# Shaping a nanobody against a sirtuin-type protein

Our target is a deacetylase sirtuin-type domain-containing protein from Syntrophorhabdaceae.

Target sequence: MADNATDRTNIEHSETAQRYDRLRKSIPFIRKPNVLLLTCGISGTFPNEVPLILQMVKEFDAFNEGNDPWNEHDFGAFDFRGEMIFWKIDDHKGHEGYELVLTVMLASEY

Starting nanobody, numbered sequentially along the chain: QVQLQESGGGLVQAGGSLRLSCATSTHSFSIIAMAWFRQAPGKEREFVAVLFWPGGLTDYANSVKNRFTISRDNAKNTVYLQMNSLKPEDTAVYYCAAGEFVISIDDSELYNNWGQGTQVTVSS

Predicted starting complex, target first:
Amino acid sequence: MADNATDRTNIEHSETAQRYDRLRKSIPFIRKPNVLLLTCGISGTFPNEVPLILQMVKEFDAFNEGNDPWNEHDFGAFDFRGEMIFWKIDDHKGHEGYELVLTVMLASEY
Amino acid sequence: QVQLQESGGGLVQAGGSLRLSCATSTHSFSIIAMAWFRQAPGKEREFVAVLFWPGGLTDYANSVKNRFTISRDNAKNTVYLQMNSLKPEDTAVYYCAAGEFVISIDDSELYNNWGQGTQVTVSS
């Protein structure tokens, strides 16, 4: 077996991926300077299922080279009752008092 | 719009206990967090405790951990703050708040519904 295949599997959590995973795994208890944002599409389409959607974001682990080519764990997508849900983390670098913003949205809102 | 009403404040000696209540005017499926904040004179509102409404998960400020307990009564649409081992430093107006869409649990500016407050005074 080629050592290069093993090296690819050792594309490990960067400091960015670890930092973003800590944020996502803290759902629902995200604290300053980070924030959780739910779009109107989520709250309007699934008003009774927000906790379940948030739990699916928290537990998301389906990263691969196609959807996470930089291994930063900053985006994911999953199906929920026929709707594609996106989540993403943006680093605002302290602008407006926020560092990381975790957004949960419908794919149609992207 | 959800209306929030706090009750249960008062005067208590250090080491004592109080239970605060926050009644909601109606259920709202858009509320994902209920929290208690407090404000002493001349200070900013500070986070005390949060309950994630649908799952009942809770978290606390370090200054009150193991002394305060947030809980809910599903039948009454009411959130409680049980405050034990009270200290003079706990003296403040206590506010109930609800968060709907944008949340940092300890950022008061992101809660979009607030009660009027109830005074808690802890004498030494």

Every structure and outcome here is inferred from computational prediction, and none is measured.

## CDR3 and the target's strand

We begin with D107L, in CDR3. After this substitution, the binder is predicted to show a large loss in affinity relative to the start, our running best. D107 rests against target K32, whereas the leucine version cannot be placed reliably on the target. Perhaps an acid suits that lysine better than a leucine does.

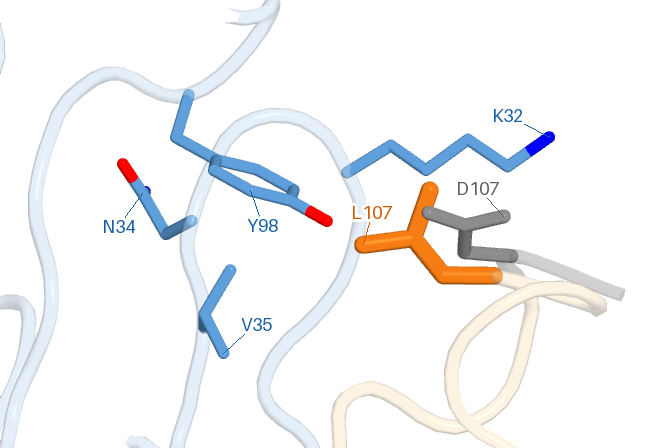
D107L beside target K32, N34, V35 and Y98, with the old side chain gray, the new one orange and target residues blue. Each close-up shows one of several predicted models, with close polar atoms joined by dashes; the text goes by what most predictions agree on, which may be fewer bonds.

So, F101L+V102I versus the running best: this candidate is predicted to bind tighter, and we carry it forward. Binder position 101 keeps its backbone hydrogen bond to target L38, and trades packing against target S43 for L38 and C40. Position 102 still only grazes the strand, while binder I103 gains contact with target L36. A closer hydrophobic fit is plausible, though we cannot credit either substitution alone.

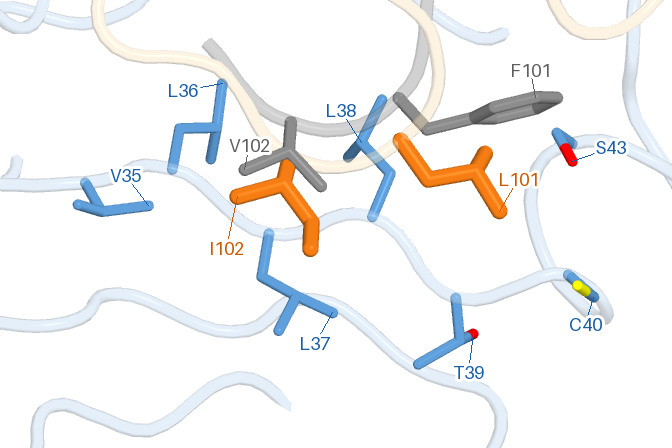
F101L+V102I along target V35 through C40, with S43.

Our model suggests that D59M, in CDR2, greatly hinders recognition of the target. D59 lies against target F29 and forms a salt bridge with target R31; with methionine, no dependable complex emerges. Losing the charge pair is the likely cost.

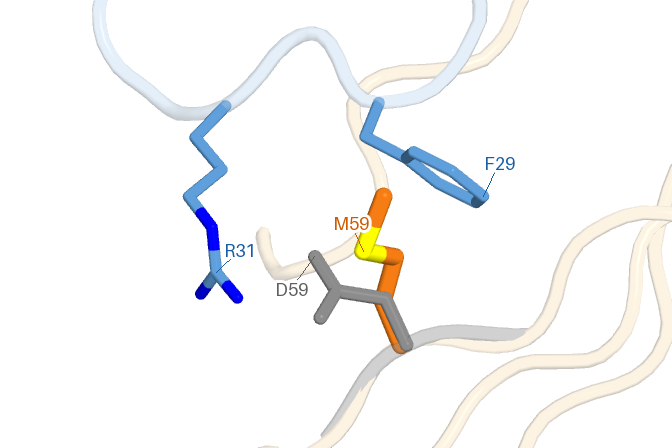
D59M, laid onto the earlier design's pose, with target F29 and R31.

After S104I+L110F, we expect affinity to fall far below the running best. Binder S104 hydrogen-bonds to the backbone of target K32 and N34, and binder L110 touches target V35. The candidate's placement is uncertain. Isoleucine has no hydroxyl for such bonds, but the bulkier phenylalanine could also be responsible.

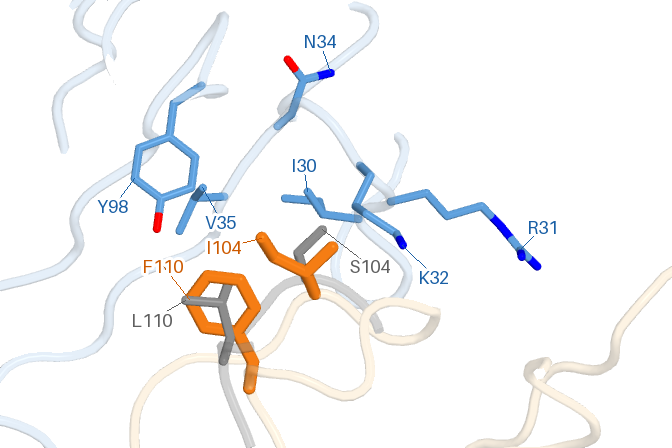
S104I+L110F near target K32, N34, V35 and Y98.

## Around the target loop from P28 to N34

Now F52V versus the running best: the variant is modelled to bind more weakly. Binder F52 contacts target P28 and L54, while valine contacts P28 and F29. The smaller side chain stays on the loop but no longer reaches the helix, suggesting that the ring's size is useful.

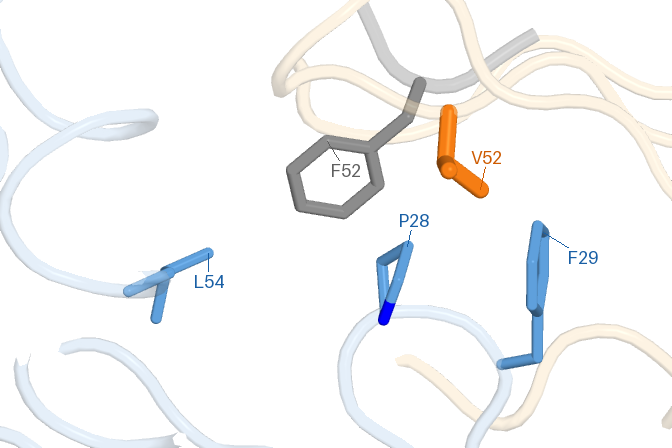
F52V with target P28, F29 and L54.

The model suggests that D107W+S108P enhances recognition, making this our new running best. Where aspartate meets only target K32, tryptophan spreads across K32, P33, V35, G97 and Y98. Binder Y60 loses its hydrogen bond to target R31, and binder D106 its packing against K32. The broad ring plausibly outweighs those losses in a way the earlier leucine might not. Position 108 makes no lasting contact before or after, but proline may contribute by stiffening CDR3.

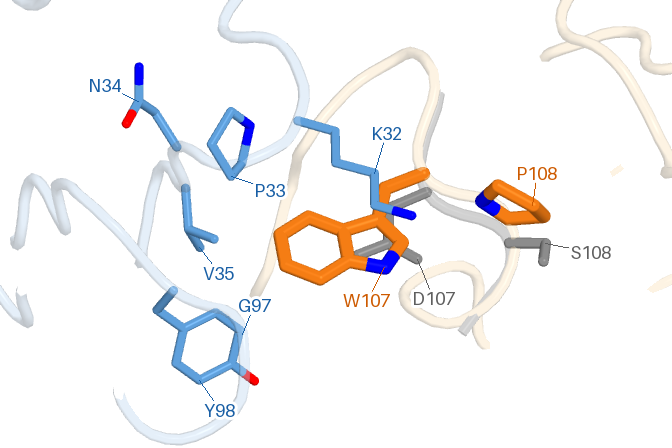
D107W+S108P beside target K32 through V35, G97 and Y98.

After L57R+D106G, the binder shows a steep drop in computed affinity. Binder L57 covers target P28 and F29, while binder D106 forms a salt bridge with target R31 and a hydrogen bond to the K32 backbone. The candidate has no convincing bound arrangement. Putting charge on a hydrophobic patch or removing the acid could each explain that.

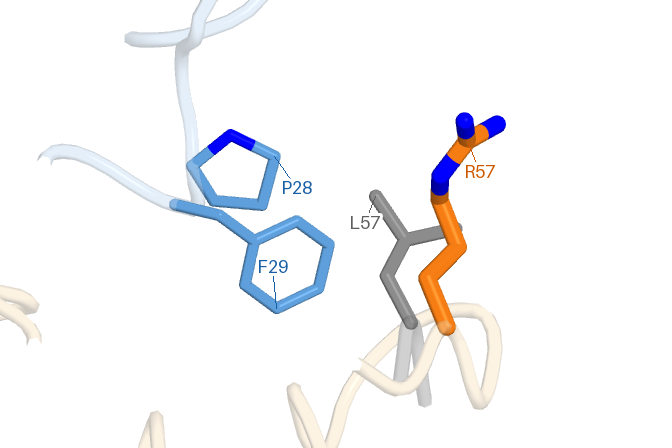
L57R beside target P28 and F29.

So, L101V versus the running best: predicted binding is far weaker. Leucine sits against target L38 and C40, and the valine version finds no trustworthy placement. Valine is shorter than leucine or the original phenylalanine and branches nearer the backbone, so it may lack the reach or shape needed here.

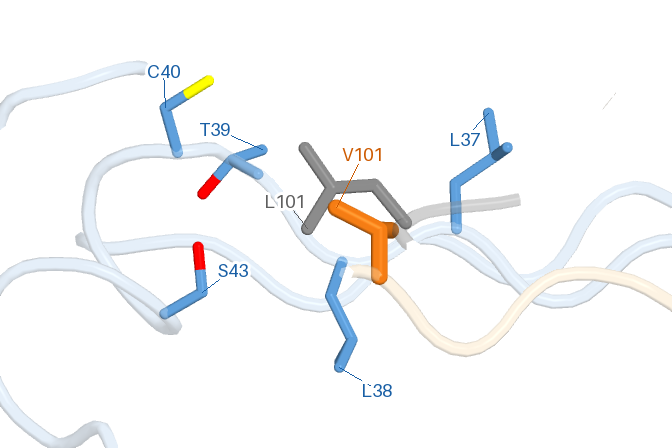
L101V with target L37 through C40 and S43.

Our model suggests that L57Y strongly hinders recognition. Leucine's contact with target P28 and F29 gives way to an unresolved complex. Since this substitution comes alone, we can infer that the site prefers leucine to a larger ring with a polar tip.

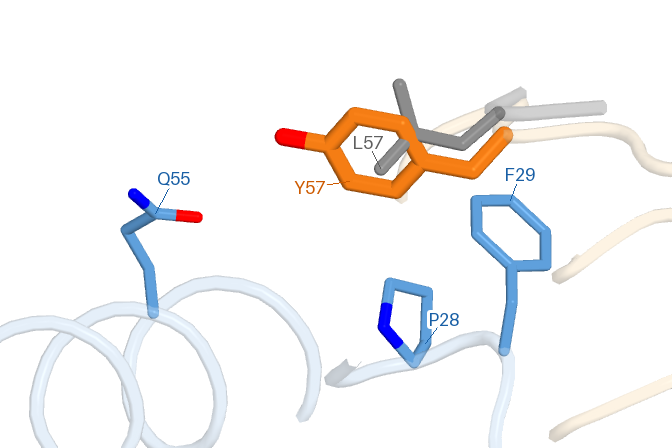
L57Y near target P28, F29 and Q55.

After I105M+W107K, the binder is expected to lose much of its affinity. Binder I105 nestles against target F29 and R31 and pairs its backbone with I30, while W107 covers the patch around target P33 and Y98. We get no reliable picture of the new contacts. Flexible methionine may fit less well, and lysine replaces the ring with a positive charge near target K32.

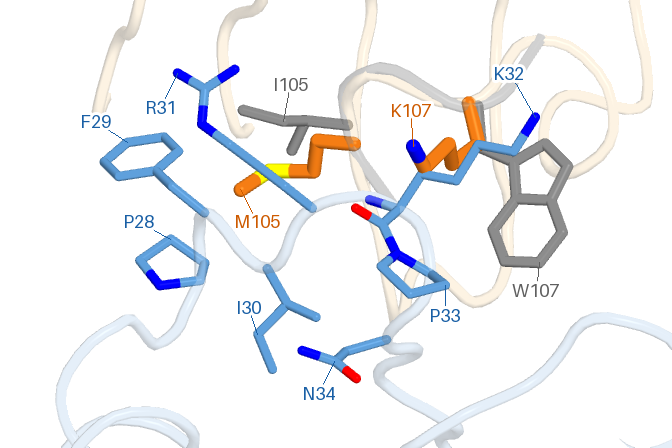
I105M+W107K, laid onto the earlier design's pose, with target P28 through N34.

Take G55L+L57K against the running best: this candidate is computed to bind far more weakly. Binder L55 packs against target P51, which glycine only brushes, and the binder's own F29 gains contact with target N48. But K57 loses target P28, keeps F29, and sits near the like charge of target K58. Repulsion and lost packing may outweigh the gains.

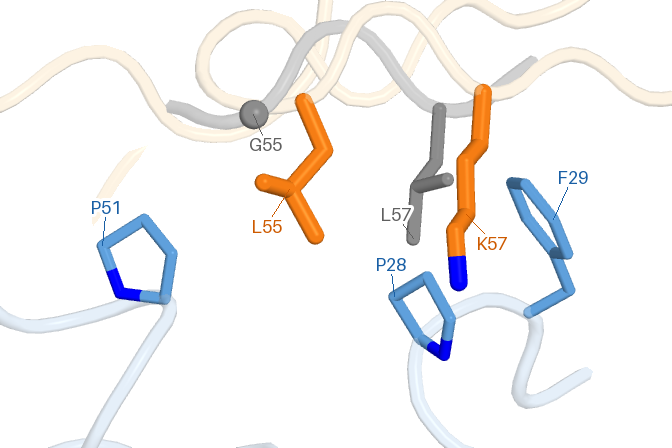
G55L+L57K with target P28, F29 and P51.

## CDR1 and the neighboring loops

Our model suggests that A33P, in CDR1, improves recognition, and it joins the running best. Neither alanine nor proline holds a steady contact with the target, and binder I32 actually loses its packing against target L38. The contacts do not explain this gain.

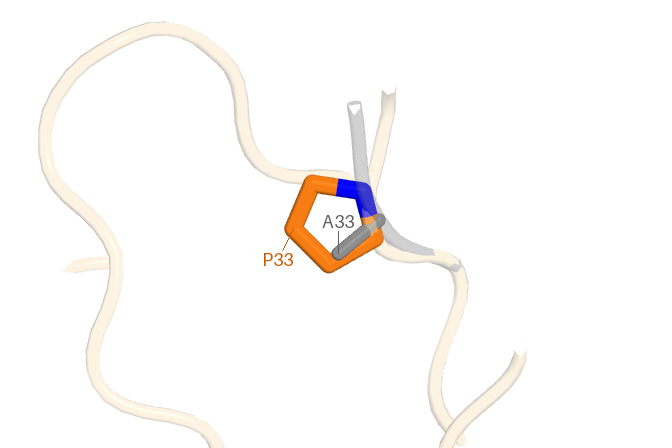
A33P, with no target residue close enough to be drawn.

After I31L+I105P, predicted affinity falls sharply. Binder position 31 leaves target V50 and merely skims N48. At binder position 105, proline keeps target R31 but loses F29 and the backbone bond to I30, as we might expect of a residue with no amide hydrogen. Binder Y60 and S104 gain hydrogen bonds, while binder V50, P54 and I102 lose packing. Either substitution could drive this rearrangement.

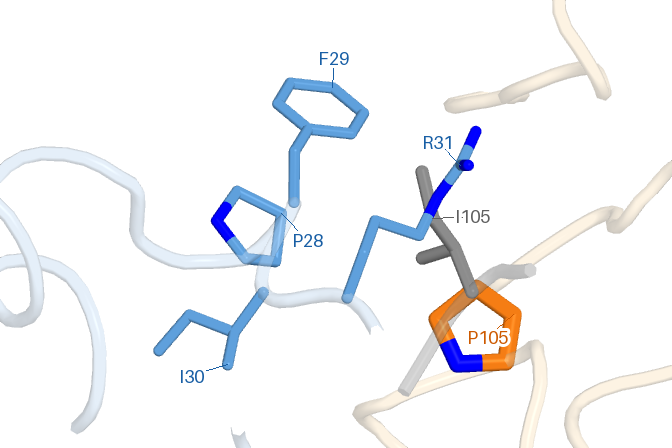
I105P beside target P28 through R31.

So, L57F+I102A versus the running best: we expect much weaker binding. F57 still covers target P28 and F29, but A102 gives up target V35 and scarcely reaches L36 and L37. Binder I103 and D106 gain packing, while binder V50 and P54 lose theirs and S104 loses a hydrogen bond to target R31. The smaller alanine, the larger ring or both may shift how the nanobody sits.

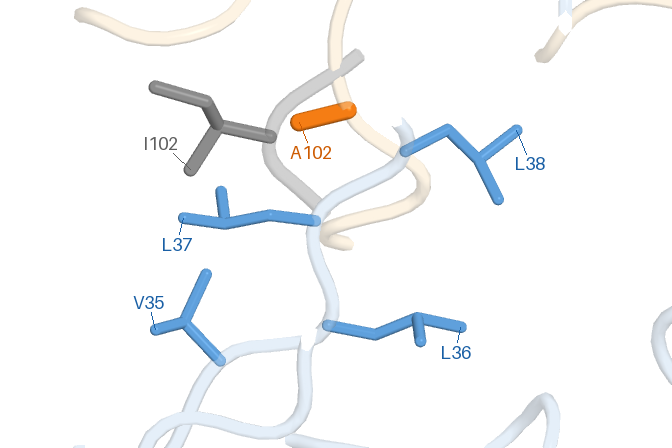
I102A along target V35 through L38.

## CDR2 at target P28, F29 and P51

The model suggests that F52N+P54A severely impairs recognition. In the running best, F52 lies against target P28 and F29, and P54 against target P51. The candidate cannot be positioned with confidence. Both substitutions remove nonpolar surface, which probably matters on this hydrophobic patch.

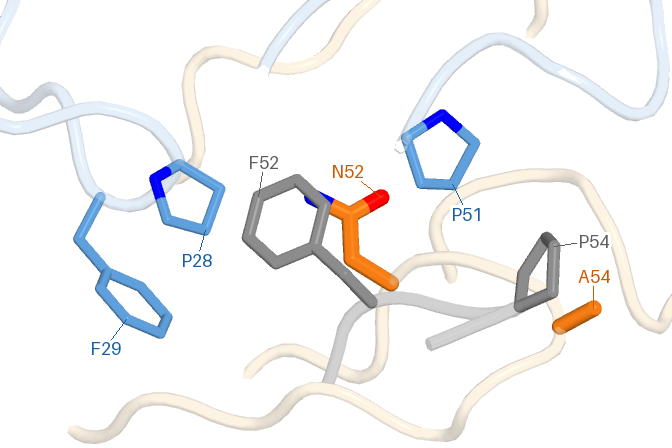
F52N+P54A with target P28, F29 and P51.

After F52T+T58V, the binder shows a large loss in modelled affinity, and no clear bound arrangement emerges. Binder T58 only grazes target F29, so we may suspect the loss of the F52 ring from target P28 and F29. That agrees with F52V, although T58V is not tested alone.

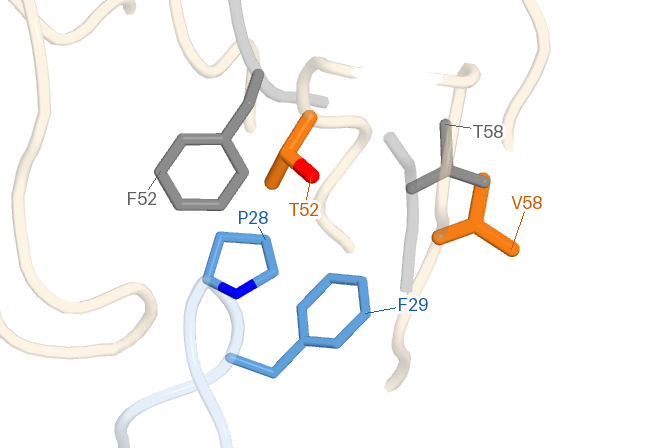
F52T+T58V beside target P28 and F29.

## The whole interface

Our overall best carries A33P+F101L+V102I+D107W+S108P. It is predicted to bind far better than the start, with a confidently modelled interface.

Final sequence: QVQLQESGGGLVQAGGSLRLSCATSTHSFSIIPMAWFRQAPGKEREFVAVLFWPGGLTDYANSVKNRFTISRDNAKNTVYLQMNSLKPEDTAVYYCAAGELIISIDWPELYNNWGQGTQVTVSS

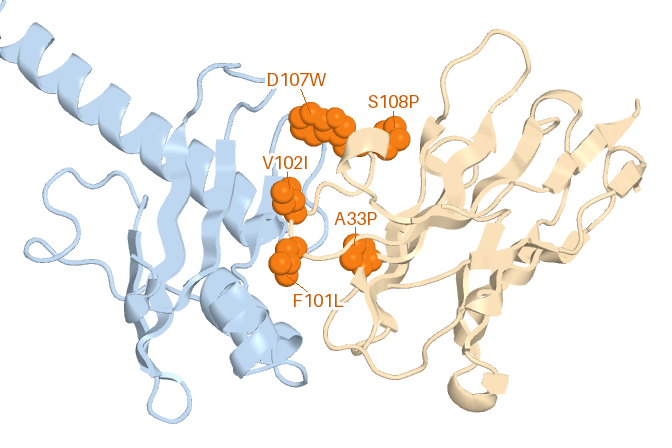
The final complex, with the target pale blue, the binder pale orange and side chains that differ from the start as orange spheres.

What does this target want? The predictions favor a CDR3 whose backbone at 101, 103 and 105 pairs with target L38, L36 and I30, with leucine at 101 and isoleucines at 102, 103 and 105. They favor a broad ring at binder 107, over target P33, V35 and Y98, tested together with proline at 108. Proline at binder 33 helps without steady contact.

Around target P28, F29 and P51, they favor the binder's hydrophobic V50, F52, P54 and L57. The preferred polar groups are acids at binder 59 and 106 for target R31, and a small hydroxyl side chain at 104 for the target loop's backbone.

Single substitutions argue against valine at binder 52 or 101, tyrosine at 57, methionine at 59 and leucine at 107. With less certainty about the cause, paired substitutions warn against positive charge at 57 or 107, proline at 105, and stripping the polar groups from 104 or 106.